How does an antibody hold a surface where greasy side chains sit right beside charged and hydrogen-bonding ones? Covering the hydrocarbon is favorable, but every polar group buried along the way gives up water and needs a new partner. That was the problem posed by this site on a helix-turn-helix domain-containing protein from Bacillales.

The target sequence was: MEYTNIQKIEDVILKTLNSALNNGLVKEWLSLSEAAKYIGVSYNTFIKFRHMGLKVCEIDGIKRVSRKEIDSFLESHSF

The starting antibody Fv was: VH: EVKLVESGGGLVQPGGSLRLSCATSGFTFSDYNMAWVRQPPGKALEWLAFIDNDPKEPTTDYSASVKGRFTISRDNSQSILYLQMNTLRAEDSATYYCARISPNLGVMDYWGQGTLVTVSA VL: QVLMTQTPLSLPVSLGDQASISCRSSQSLQFLKGFIDLEWYLQKPGQSPKLLIYKASDRASGVPDRFSGSGSGTDFTLKISRVEAEDLGVYYCFQDLQTPPTFGGGTKLEIK

Computed backbone of the complex, before any changes:
């Protein structure tokens, strides 16, 4: 891969990250699927965390979890 | 008594389709997430697919080996789990198990007896 | 993808012996304090699999206390203190921490 192709790949990555930050992909309230990805675990393992005390908001069947709740849960269960 | 019974297996040619069913009883089906796991003859278990219990738009997940070809679905009113298998290949020959996933522990605590799928020309 | 390596592939025993089965994961299965995402399943001859152990060491309902699970990080062990005829079959370890969930290759416990 020539240097120019590597530079193009780096540029695409940086532009994608900046767009995500500017367009609000840094959101406080996540779907359960987004929460699993945020934590870095499988969806089924995320569901196990609800049994361990991770709080999920549910209104009219819509389920959301805040990044603050996730971070607090992870911090309280860290080594 | 918790019971899961798979059906719909059989002999099919490569490129064909089958729909597997998992009839359940003895528990409130709509409270449980569900999975499919297969086992080729004489070989290890392979996890295939997952579906949660959301009544409107359940979350699904698939192994790379079947993604795009297989579709997991459920009918909560009939307490039946399904696996639609399209574009079947010889390597899909296996016994297919359904399993329920406990809501508290997230483990496959009950499995069906399995249904055999044979893909051969 | 998390590779789960089981040893031995086959474990011949006499009834009453202690048996020990190993499972090694390619990544740590210990993500949080108090949580290890490692399960053991037994598939008896001609039957579907049944859950034995979850969280590396907790016995499922109805599992006799002669079964014990242990381990942390990437190395896990299932022990059977006194093998009985009903314990024969293939044992699988399983992880569900990372997608896709994966089984080990299995360990067949059989009579000498």
């Amino acid at each position: 891969m020539e240097y120019t192709n590597i530079q193009k790949i780096e540029d695409v990555i940086l532009k994608t990250l900046n767009s995500a930050l500017n367009n609000g992909l840094v959101k406080e309230w996540l779907s359960l699927s987004e929460a699993a990805k945020y934590i870095g675990v499988s969806y089924n393992t995320f569901i196990k965390f609800r049994h361990m005390g991770l709080k999920v908001c549910e209104i009219d069947g819509i389920k959301r979890v805040s990044r603050k709740e996730i971070d607090s849960f992870l911090e309280s269960h860290s080594f | 008594e918790v019971k899961l019974v798979e059906s719909g297996g059989g002999l099919v040619q490569p490129g064909g389709s089958l729909r597997l069913s998992c009839a359940t009883s003895g528990f409130t089906f709509s409270d449980y997430n569900m999975a499919w796991v297969r086992q080729p003859p004489g070989k290890a278990l392979e996890w295939l697919a997952f579906i949660d219990n959301d009544p409107k738009e359940p979350t699904t997940d698939y192994s790379a080996s079947v993604k795009g070809r297989f579709t997991i679905s459920r009918d909560n009113s009939q307490s039946i789990l399904y696996l639609q298998m399209n574009t079947l290949r010889a390597e899909d020959s296996a016994t297919y198990y359904c399993a329920r996933i406990s809501p508290n522990l997230g483990v496959m605590d009950y499995w069906g007896q399995g249904t055999l799928v044979t893909v051969s020309a | 993808q998390v590779l789960m390596t089981q040893t031995p592939l086959s474990l011949p025993v006499s009834l009453g012996d202690q048996a020990s089965i190993s499972c090694r994961s390619s990544q740590s299965l210990q993500f949080l304090k108090g949580f290890i995402d490692l399960e053991w399943y037994l598939q008896k001859p001609g039957q579907s699999p049944k859950l034995l152990i979850y969280k590396a060491s907790d016995r499922a309902s109805g599992v006799p206390d002669r079964f014990s699970g242990s381990g942390s990080g990437t190395d896990f062990t299932l022990k059977i203190s006194r093998v009985e005829a009903e314990d024969l079959g293939v044992y699988y370890c399983f992880q569900d921490l990372q997608t896709p969930p994966t089984f080990g290759g299995g360990t067949k416990l059989e009579i000498k």

Numbering runs sequentially along each chain. Antibody residues carry the label VH or VL, and unlabelled residues belong to the target.

At the outset, VL CDR-L1 covered a hydrophobic patch around Phe49 and offered acidic side chains to Lys48. CDR-L3 hydrogen-bonded to Ser42, Asn44 and Thr45, while VH CDR-H2 met Tyr43. At each step a script changed the best design so far, the parent, and the variant was compared with it. All structures and outcomes here came from computation and interface scoring, with nothing measured in the laboratory.

## Step 1: VH 52 and 104, VL 32

VH Asp52Phe + VH Asn104Leu + VL Leu32Asn was far inferior by the score. No reliable pose emerged. In the parent, VH Asp52 had hydrogen-bonded to Tyr43, VH Asn104 had rested against His51, and VL Leu32 had nestled among Phe49, Phe73, Leu74 and His77. An amide seemed ill suited to that oily pocket, but any of the changes could have contributed.

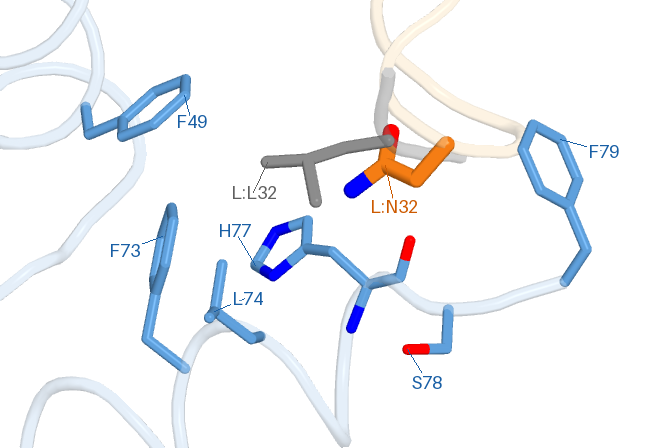
VL Leu32Asn, laid onto the parent's pose near Phe49, Phe73, Leu74 and His77, with the old side chain gray, the new one orange and target residues blue. In every panel, a dashed line is a polar contact in that particular model; a bond that most other predictions lack is treated as absent in the text.

## Step 2: VL 33

VL Lys33Leu left the score about where it was, and the parent stayed. Like lysine, leucine lay against His77 and Phe79 and kept the main-chain hydrogen bond to His77. The positive charge appeared dispensable.

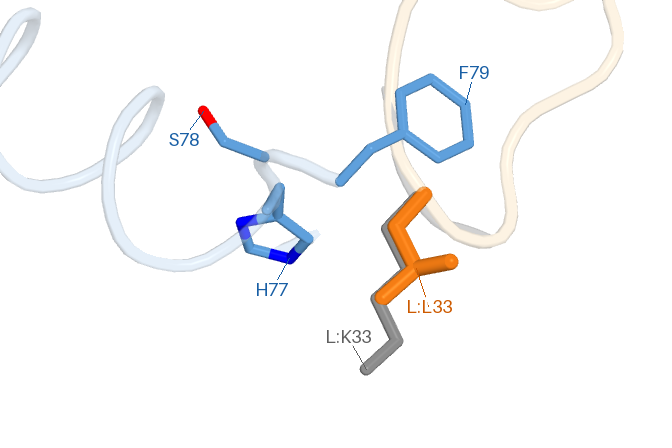
VL Lys33Leu beside His77, Ser78 and Phe79.

## Step 3: VH 50, VL 97

By the score, VH Phe50Ile + VL Leu97Ser was inferior. VH Ile50 still met Tyr43 and Asn44, but VL Ser97 lost the main-chain hydrogen bond to Ser42, and VL Gln98 lost its bond to the Gly40 backbone. Perhaps the loop had shifted, although the VH change could not be cleared.

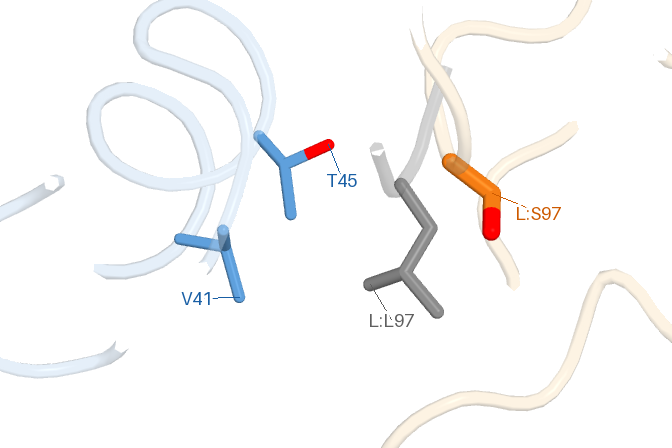
VL Leu97Ser near Val41 and Thr45.

## Step 4: VH 106, VL 31

VH Gly106Val + VL Phe31Ile proved superior by the score and became the parent. The glycine had offered a backbone hydrogen bond to Asn44; valine instead pressed against Asn44, Ile47 and Lys48. VL Phe31 had covered Ile39, Val41 and Phe49, whereas isoleucine only grazed Val41 and Phe79. VH Phe50 also lost touch with Asn44, and VL Asp37 its bond to Thr45. The new hydrocarbon against the target helix plausibly outweighed these losses.

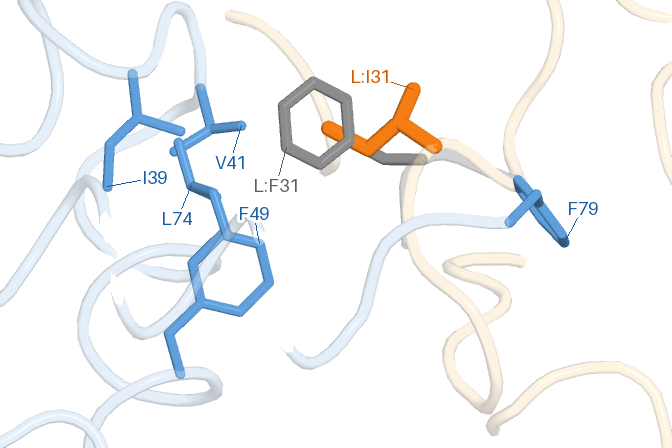
VL Phe31Ile among Ile39, Val41, Phe49, Leu74 and Phe79.

## Step 5: VL 31

VL Ile31Leu scored level with the parent and was set aside. Leucine reached Ile39 and Phe49 as well as Val41 and Phe79, but all lightly, so branching seemed to matter little here.

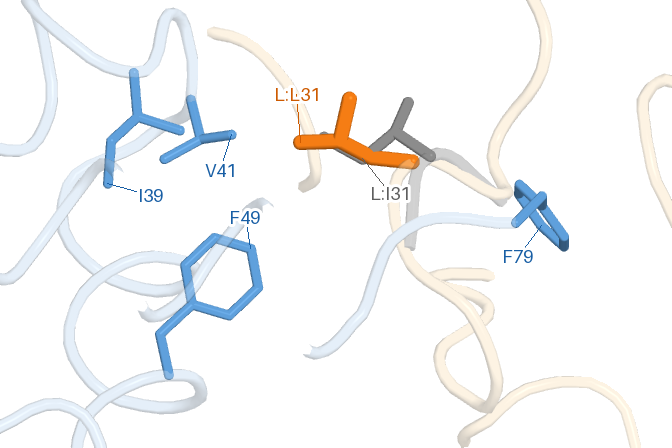
VL Ile31Leu near Ile39, Val41, Phe49 and Phe79.

## Step 6: VH 56, VL 30

With VH Lys56Arg + VL Gln30Glu the score hardly moved, so the parent remained. Arginine found the Asp60 backbone where lysine had had no lasting partner, and glutamate leaned on Phe79 as glutamine had. An extra hydrogen bond did not guarantee a gain.

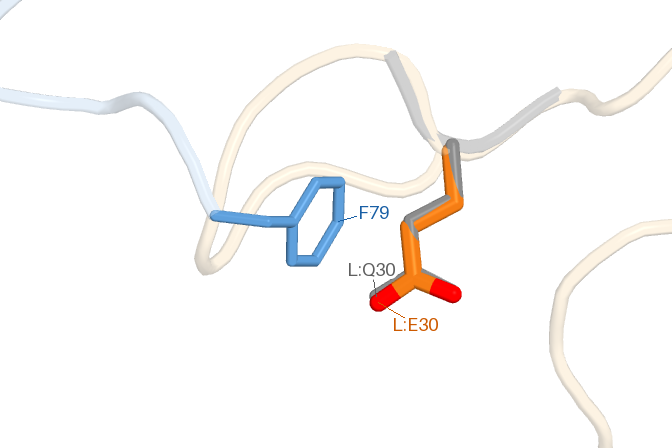
VL Gln30Glu next to Phe79.

## Step 7: VL 35, 37 and 96

VL Phe35Leu + VL Asp37Asn + VL Asp96Tyr came out far inferior by the score. Leucine kept Phe49 and Met52 but let go of Thr45 and Lys48. VL Asn37 replaced a salt bridge to Lys48 with hydrogen bonds to Thr45 and Lys48. VL Tyr96 retained the backbone bonds but lost the side-chain bonds to Ser42 and Asn44. Removing both carboxylates from this polar region was a likely cause.

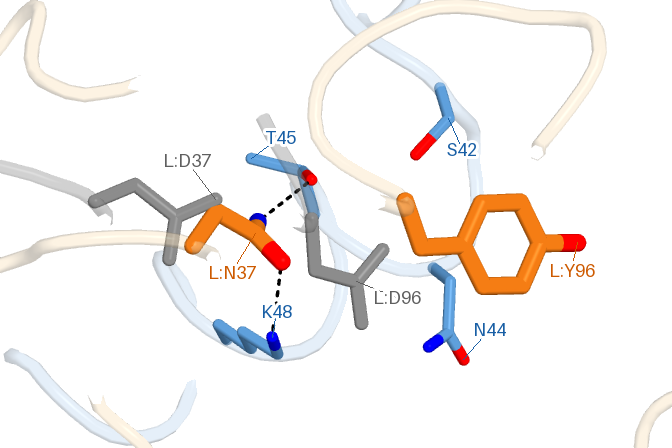
VL Asp96Tyr and VL Asp37Asn with Ser42, Asn44, Thr45 and Lys48.

## Step 8: VH 54, VL 96

The score placed VH Asp54Arg + VL Asp96Gly as inferior to the parent. VH Asp54 had brushed Lys63, and arginine, with the same charge as lysine, found no stable partner. Glycine kept the backbone bonds to Ser42 and Thr45 but had no side chain for Ser42 and Asn44. Either loss could have mattered, and the return of the VH Phe50–Asn44 and VL Asp37–Thr45 contacts did not compensate.

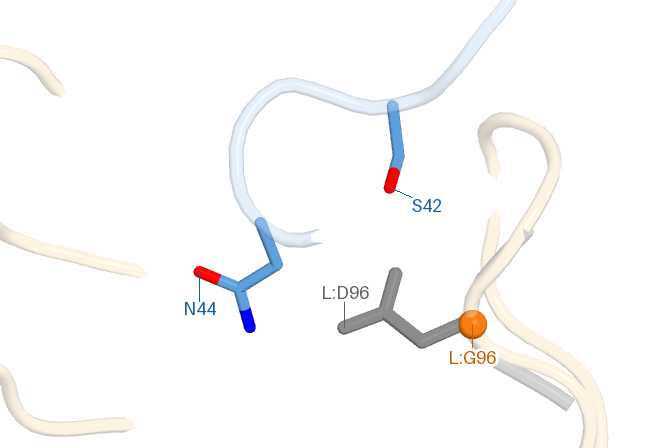
VL Asp96Gly beside Ser42 and Asn44.

## Step 9: VH 104, VL 31

VH Asn104Glu + VL Ile31Phe was on a par with the parent, which was kept. Glutamate skimmed His51 as asparagine had, and the restored ring again covered Ile39, Val41 and Phe49. This hinted that step 4 had owed more to VH Val106, though valine was never tested alone.

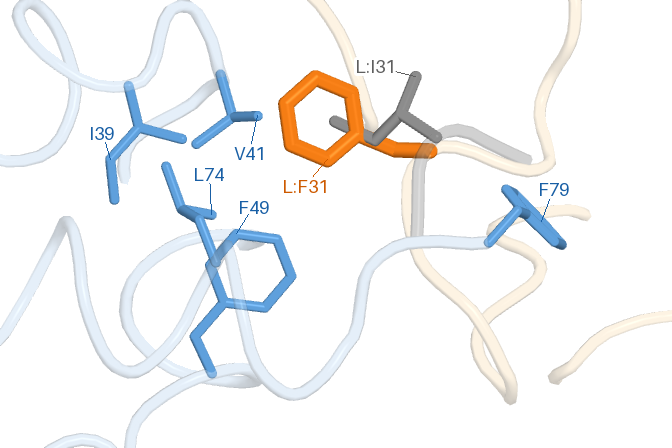
VL Ile31Phe among Ile39, Val41, Phe49, Leu74 and Phe79.

## Step 10: VL 35

VL Phe35Leu alone made no clear difference to the score and was not adopted. Leucine held Lys48 and Phe49 but gave up Thr45 and Met52. The VL Glu39 salt bridge to Lys48 disappeared, while other contacts formed, including VL Asp37 to Thr45. This tolerance pointed to the aspartate changes, or to the combination, as the trouble in step 7.

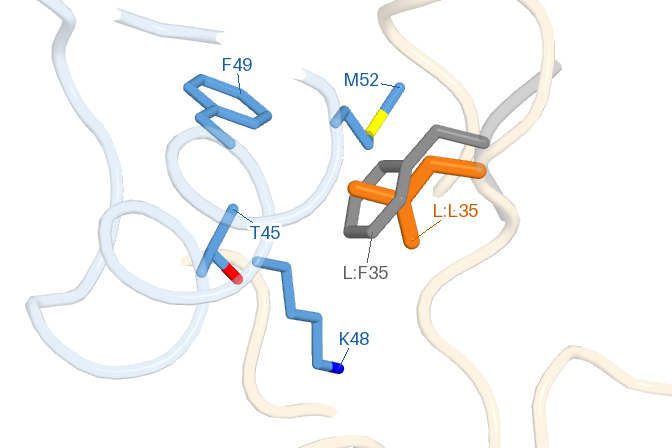
VL Phe35Leu against Thr45, Lys48, Phe49 and Met52.

## Step 11: VH 52

VH Asp52Asn was far superior by the score, and it was carried forward. Asparagine kept the hydrogen bond to Tyr43 and also settled against that residue. VH Phe50 regained Asn44, and VH Lys56 reached Ile62 and the Asp60 backbone. An amide is cheaper to strip of water than a carboxylate, which may have let the loop sit closer.

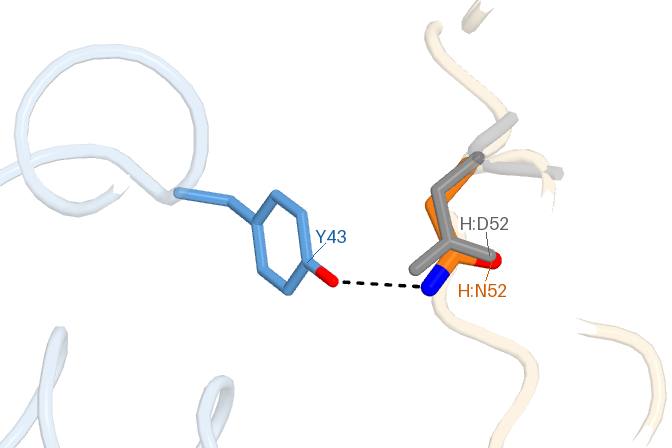
VH Asp52Asn at Tyr43, with the old binder laid onto the new pose.

## Step 12: VL 27

For VL Gln27Leu the score was essentially unchanged, as was the parent. Neither side chain made a persistent contact with the target, so the added hydrocarbon apparently had nothing to cover.

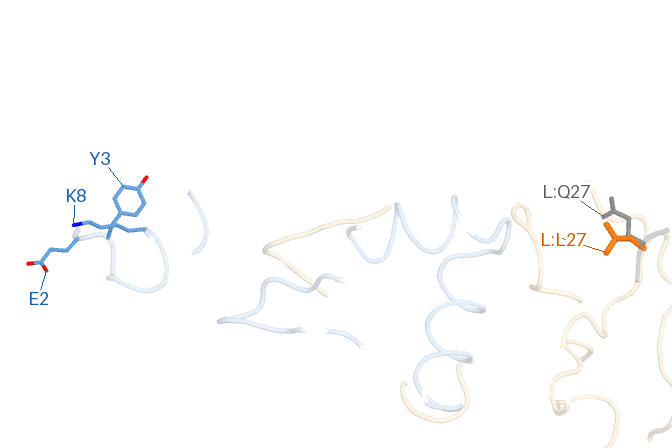
VL Gln27Leu with Glu2, Tyr3 and Lys8.

## Step 13: VH 33, 50 and 59

VH Asn33Phe + VH Phe50Met + VH Thr59Phe gave a design superior by the score, which took over as parent. VH Asn33 had only grazed Tyr43 and Asn44; phenylalanine lay against Tyr43 and Ile47. VH Phe59 added Ser33 to the threonine's contact with Tyr43, while VH Met50 touched Tyr43 and Asn44 more lightly than its predecessor. Enclosing the tyrosine between rings was a reasonable explanation, but the credit belonged to the set.

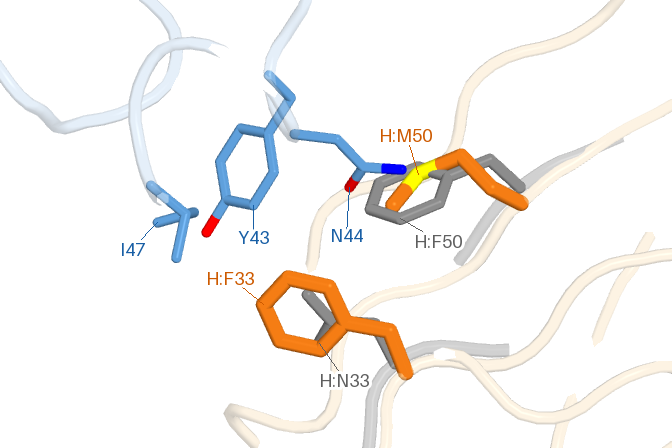
VH Asn33Phe and VH Phe50Met around Tyr43, Asn44 and Ile47.

## Step 14: VH 106, VL 33

VH Val106Leu + VL Lys33Arg roughly tied with the parent and went no further. Leucine met Asn44, Ile47 and Lys48, just as valine had. Arginine kept Phe79 and the main-chain bond to His77, trading its packing against His77 for a bond to the Ser76 backbone. The VL Glu39 salt bridge was lost without evident net cost.

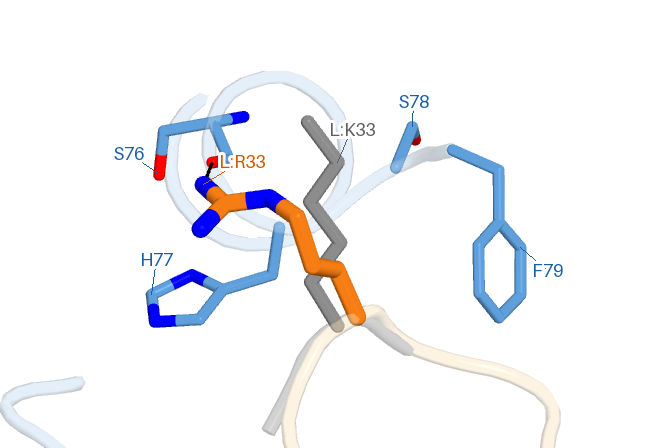
VL Lys33Arg along Ser76, His77, Ser78 and Phe79.

## Step 15: VH 59 and 106

VH Phe59Thr + VH Val106Phe was, by the score, far inferior. Threonine kept Tyr43 but lost Ser33. VH Phe106 added His51 to the valine's partners, and the VL Glu39 salt bridge broke, although that loss had been tolerated before. The new ring may have crowded the helix, or the ring at VH 59 may have been missed; the contacts did not settle which.

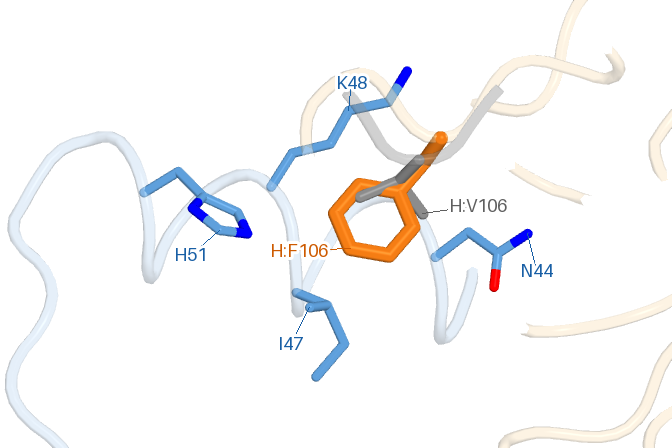
VH Val106Phe against Asn44, Ile47, Lys48 and His51.

## Step 16: VH 52 and 59

Little separated VH Asn52Ser + VH Phe59Tyr from the parent, which stood. Tyrosine preserved the contacts with Ser33 and Tyr43. Serine still touched Tyr43 but without the hydrogen bond, suggesting that being small and uncharged mattered more at VH 52 than that bond did.

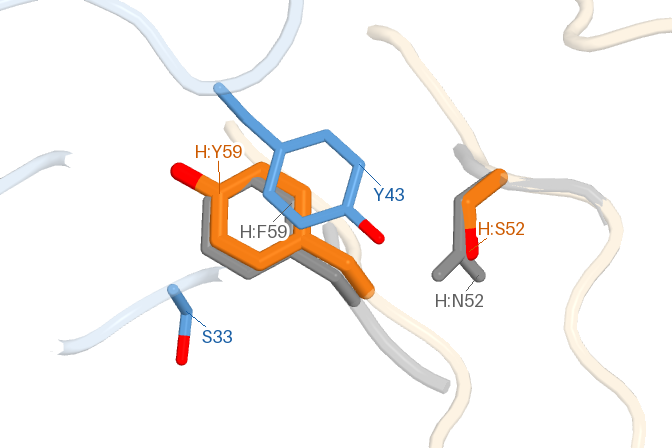
VH Phe59Tyr and VH Asn52Ser near Ser33 and Tyr43.

## Step 17: VH 101 and 105, VL 32

VH Ile101His + VH Leu105Glu + VL Leu32His ranked inferior by the score. Both VH positions stayed marginal, near Asn44 and Lys48 respectively. VL His32 abandoned Phe49, Phe73 and Leu74 for Met52 and a bond to the His77 backbone. VH Pro103 lost its backbone bond to His51, and VL Glu39 its salt bridge. As in step 1, a polar replacement for VL Leu32 was a suspect, though not an isolated one.

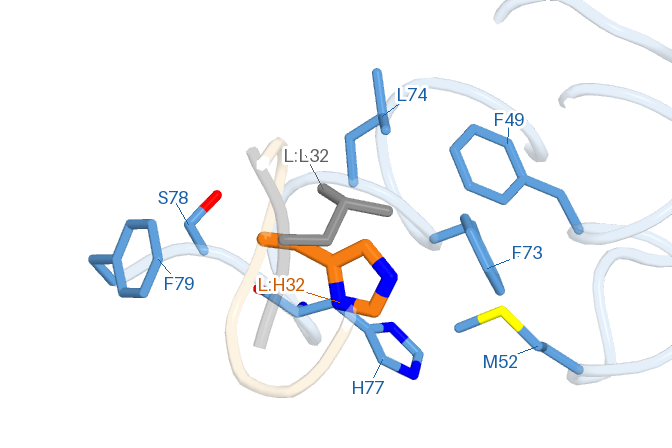
VL Leu32His with Phe49, Met52, Phe73, Leu74, His77 and Phe79.

## Step 18: VL 34 and 35

VL Gly34Lys + VL Phe35Tyr scored about the same, leaving the parent in place. Lysine lost the glycine's faint touch on Met52. Tyrosine kept Lys48, Phe49 and Met52, dropped Thr45, and hydrogen-bonded to Lys48. Nearby, VL Ile31 gained Phe49 and VL Leu32 swapped Leu74 for Met52. These exchanges seemed to balance.

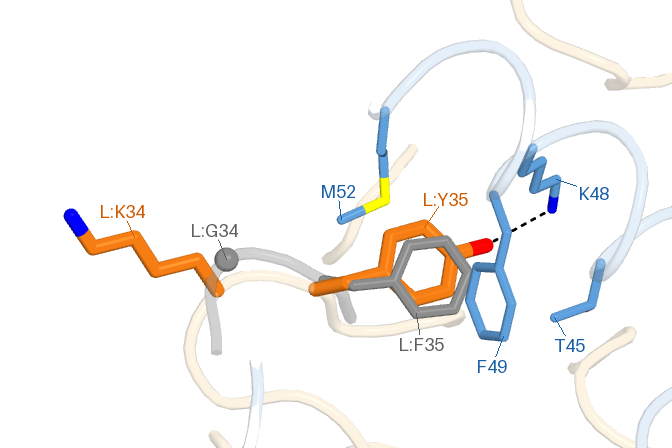
VL Phe35Tyr and VL Gly34Lys near Thr45, Lys48, Phe49 and Met52.

## What the predictions favored

The best design came from step 13 and carried VH Asn33Phe + VH Phe50Met + VH Asp52Asn + VH Thr59Phe + VH Gly106Val + VL Phe31Ile. It was far superior to the start by the score, with a confidently predicted interface.

Its sequence was: VH: EVKLVESGGGLVQPGGSLRLSCATSGFTFSDYFMAWVRQPPGKALEWLAMINNDPKEPFTDYSASVKGRFTISRDNSQSILYLQMNTLRAEDSATYYCARISPNLVVMDYWGQGTLVTVSA VL: QVLMTQTPLSLPVSLGDQASISCRSSQSLQILKGFIDLEWYLQKPGQSPKLLIYKASDRASGVPDRFSGSGSGTDFTLKISRVEAEDLGVYYCFQDLQTPPTFGGGTKLEIK

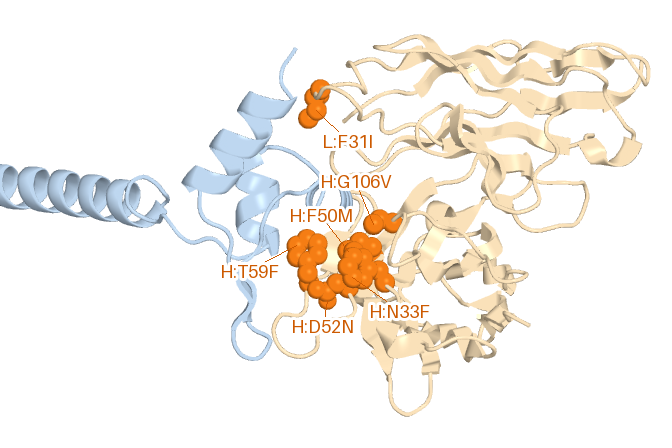
The whole final complex, with the target pale blue, the binder pale orange and side chains that differ from the start as orange spheres.

Around Tyr43, the predictions favored a small, neutral residue at VH 52, the clearest single lesson, along with aromatic rings at VH 33 and 59, which arrived together. Against Asn44, Ile47 and Lys48, they favored valine or leucine at VH 106.

On the VL side, the preferred designs kept Leu32 in the target's Phe49 pocket, a largely hydrophobic side chain at position 35, and main-chain bonds from positions 33 and 97 to His77 and Ser42. They also kept acids where the target offered partners: VL Asp96 at Ser42 and Asn44, VL Asp37 and Glu39 at Lys48, and VH Asp54 and Glu57 at Lys63 and Arg64. The side chains tried at VL 27, 30, 31 and 33 made little apparent difference.

The predictions argued against a carboxylate at VH 52. Less firmly, because these changes came in combinations, they argued against polar residues at VL 32, phenylalanine at VH 52 or 106, serine at VL 97, and giving up the aspartates at VL 37, VL 96 and VH 54.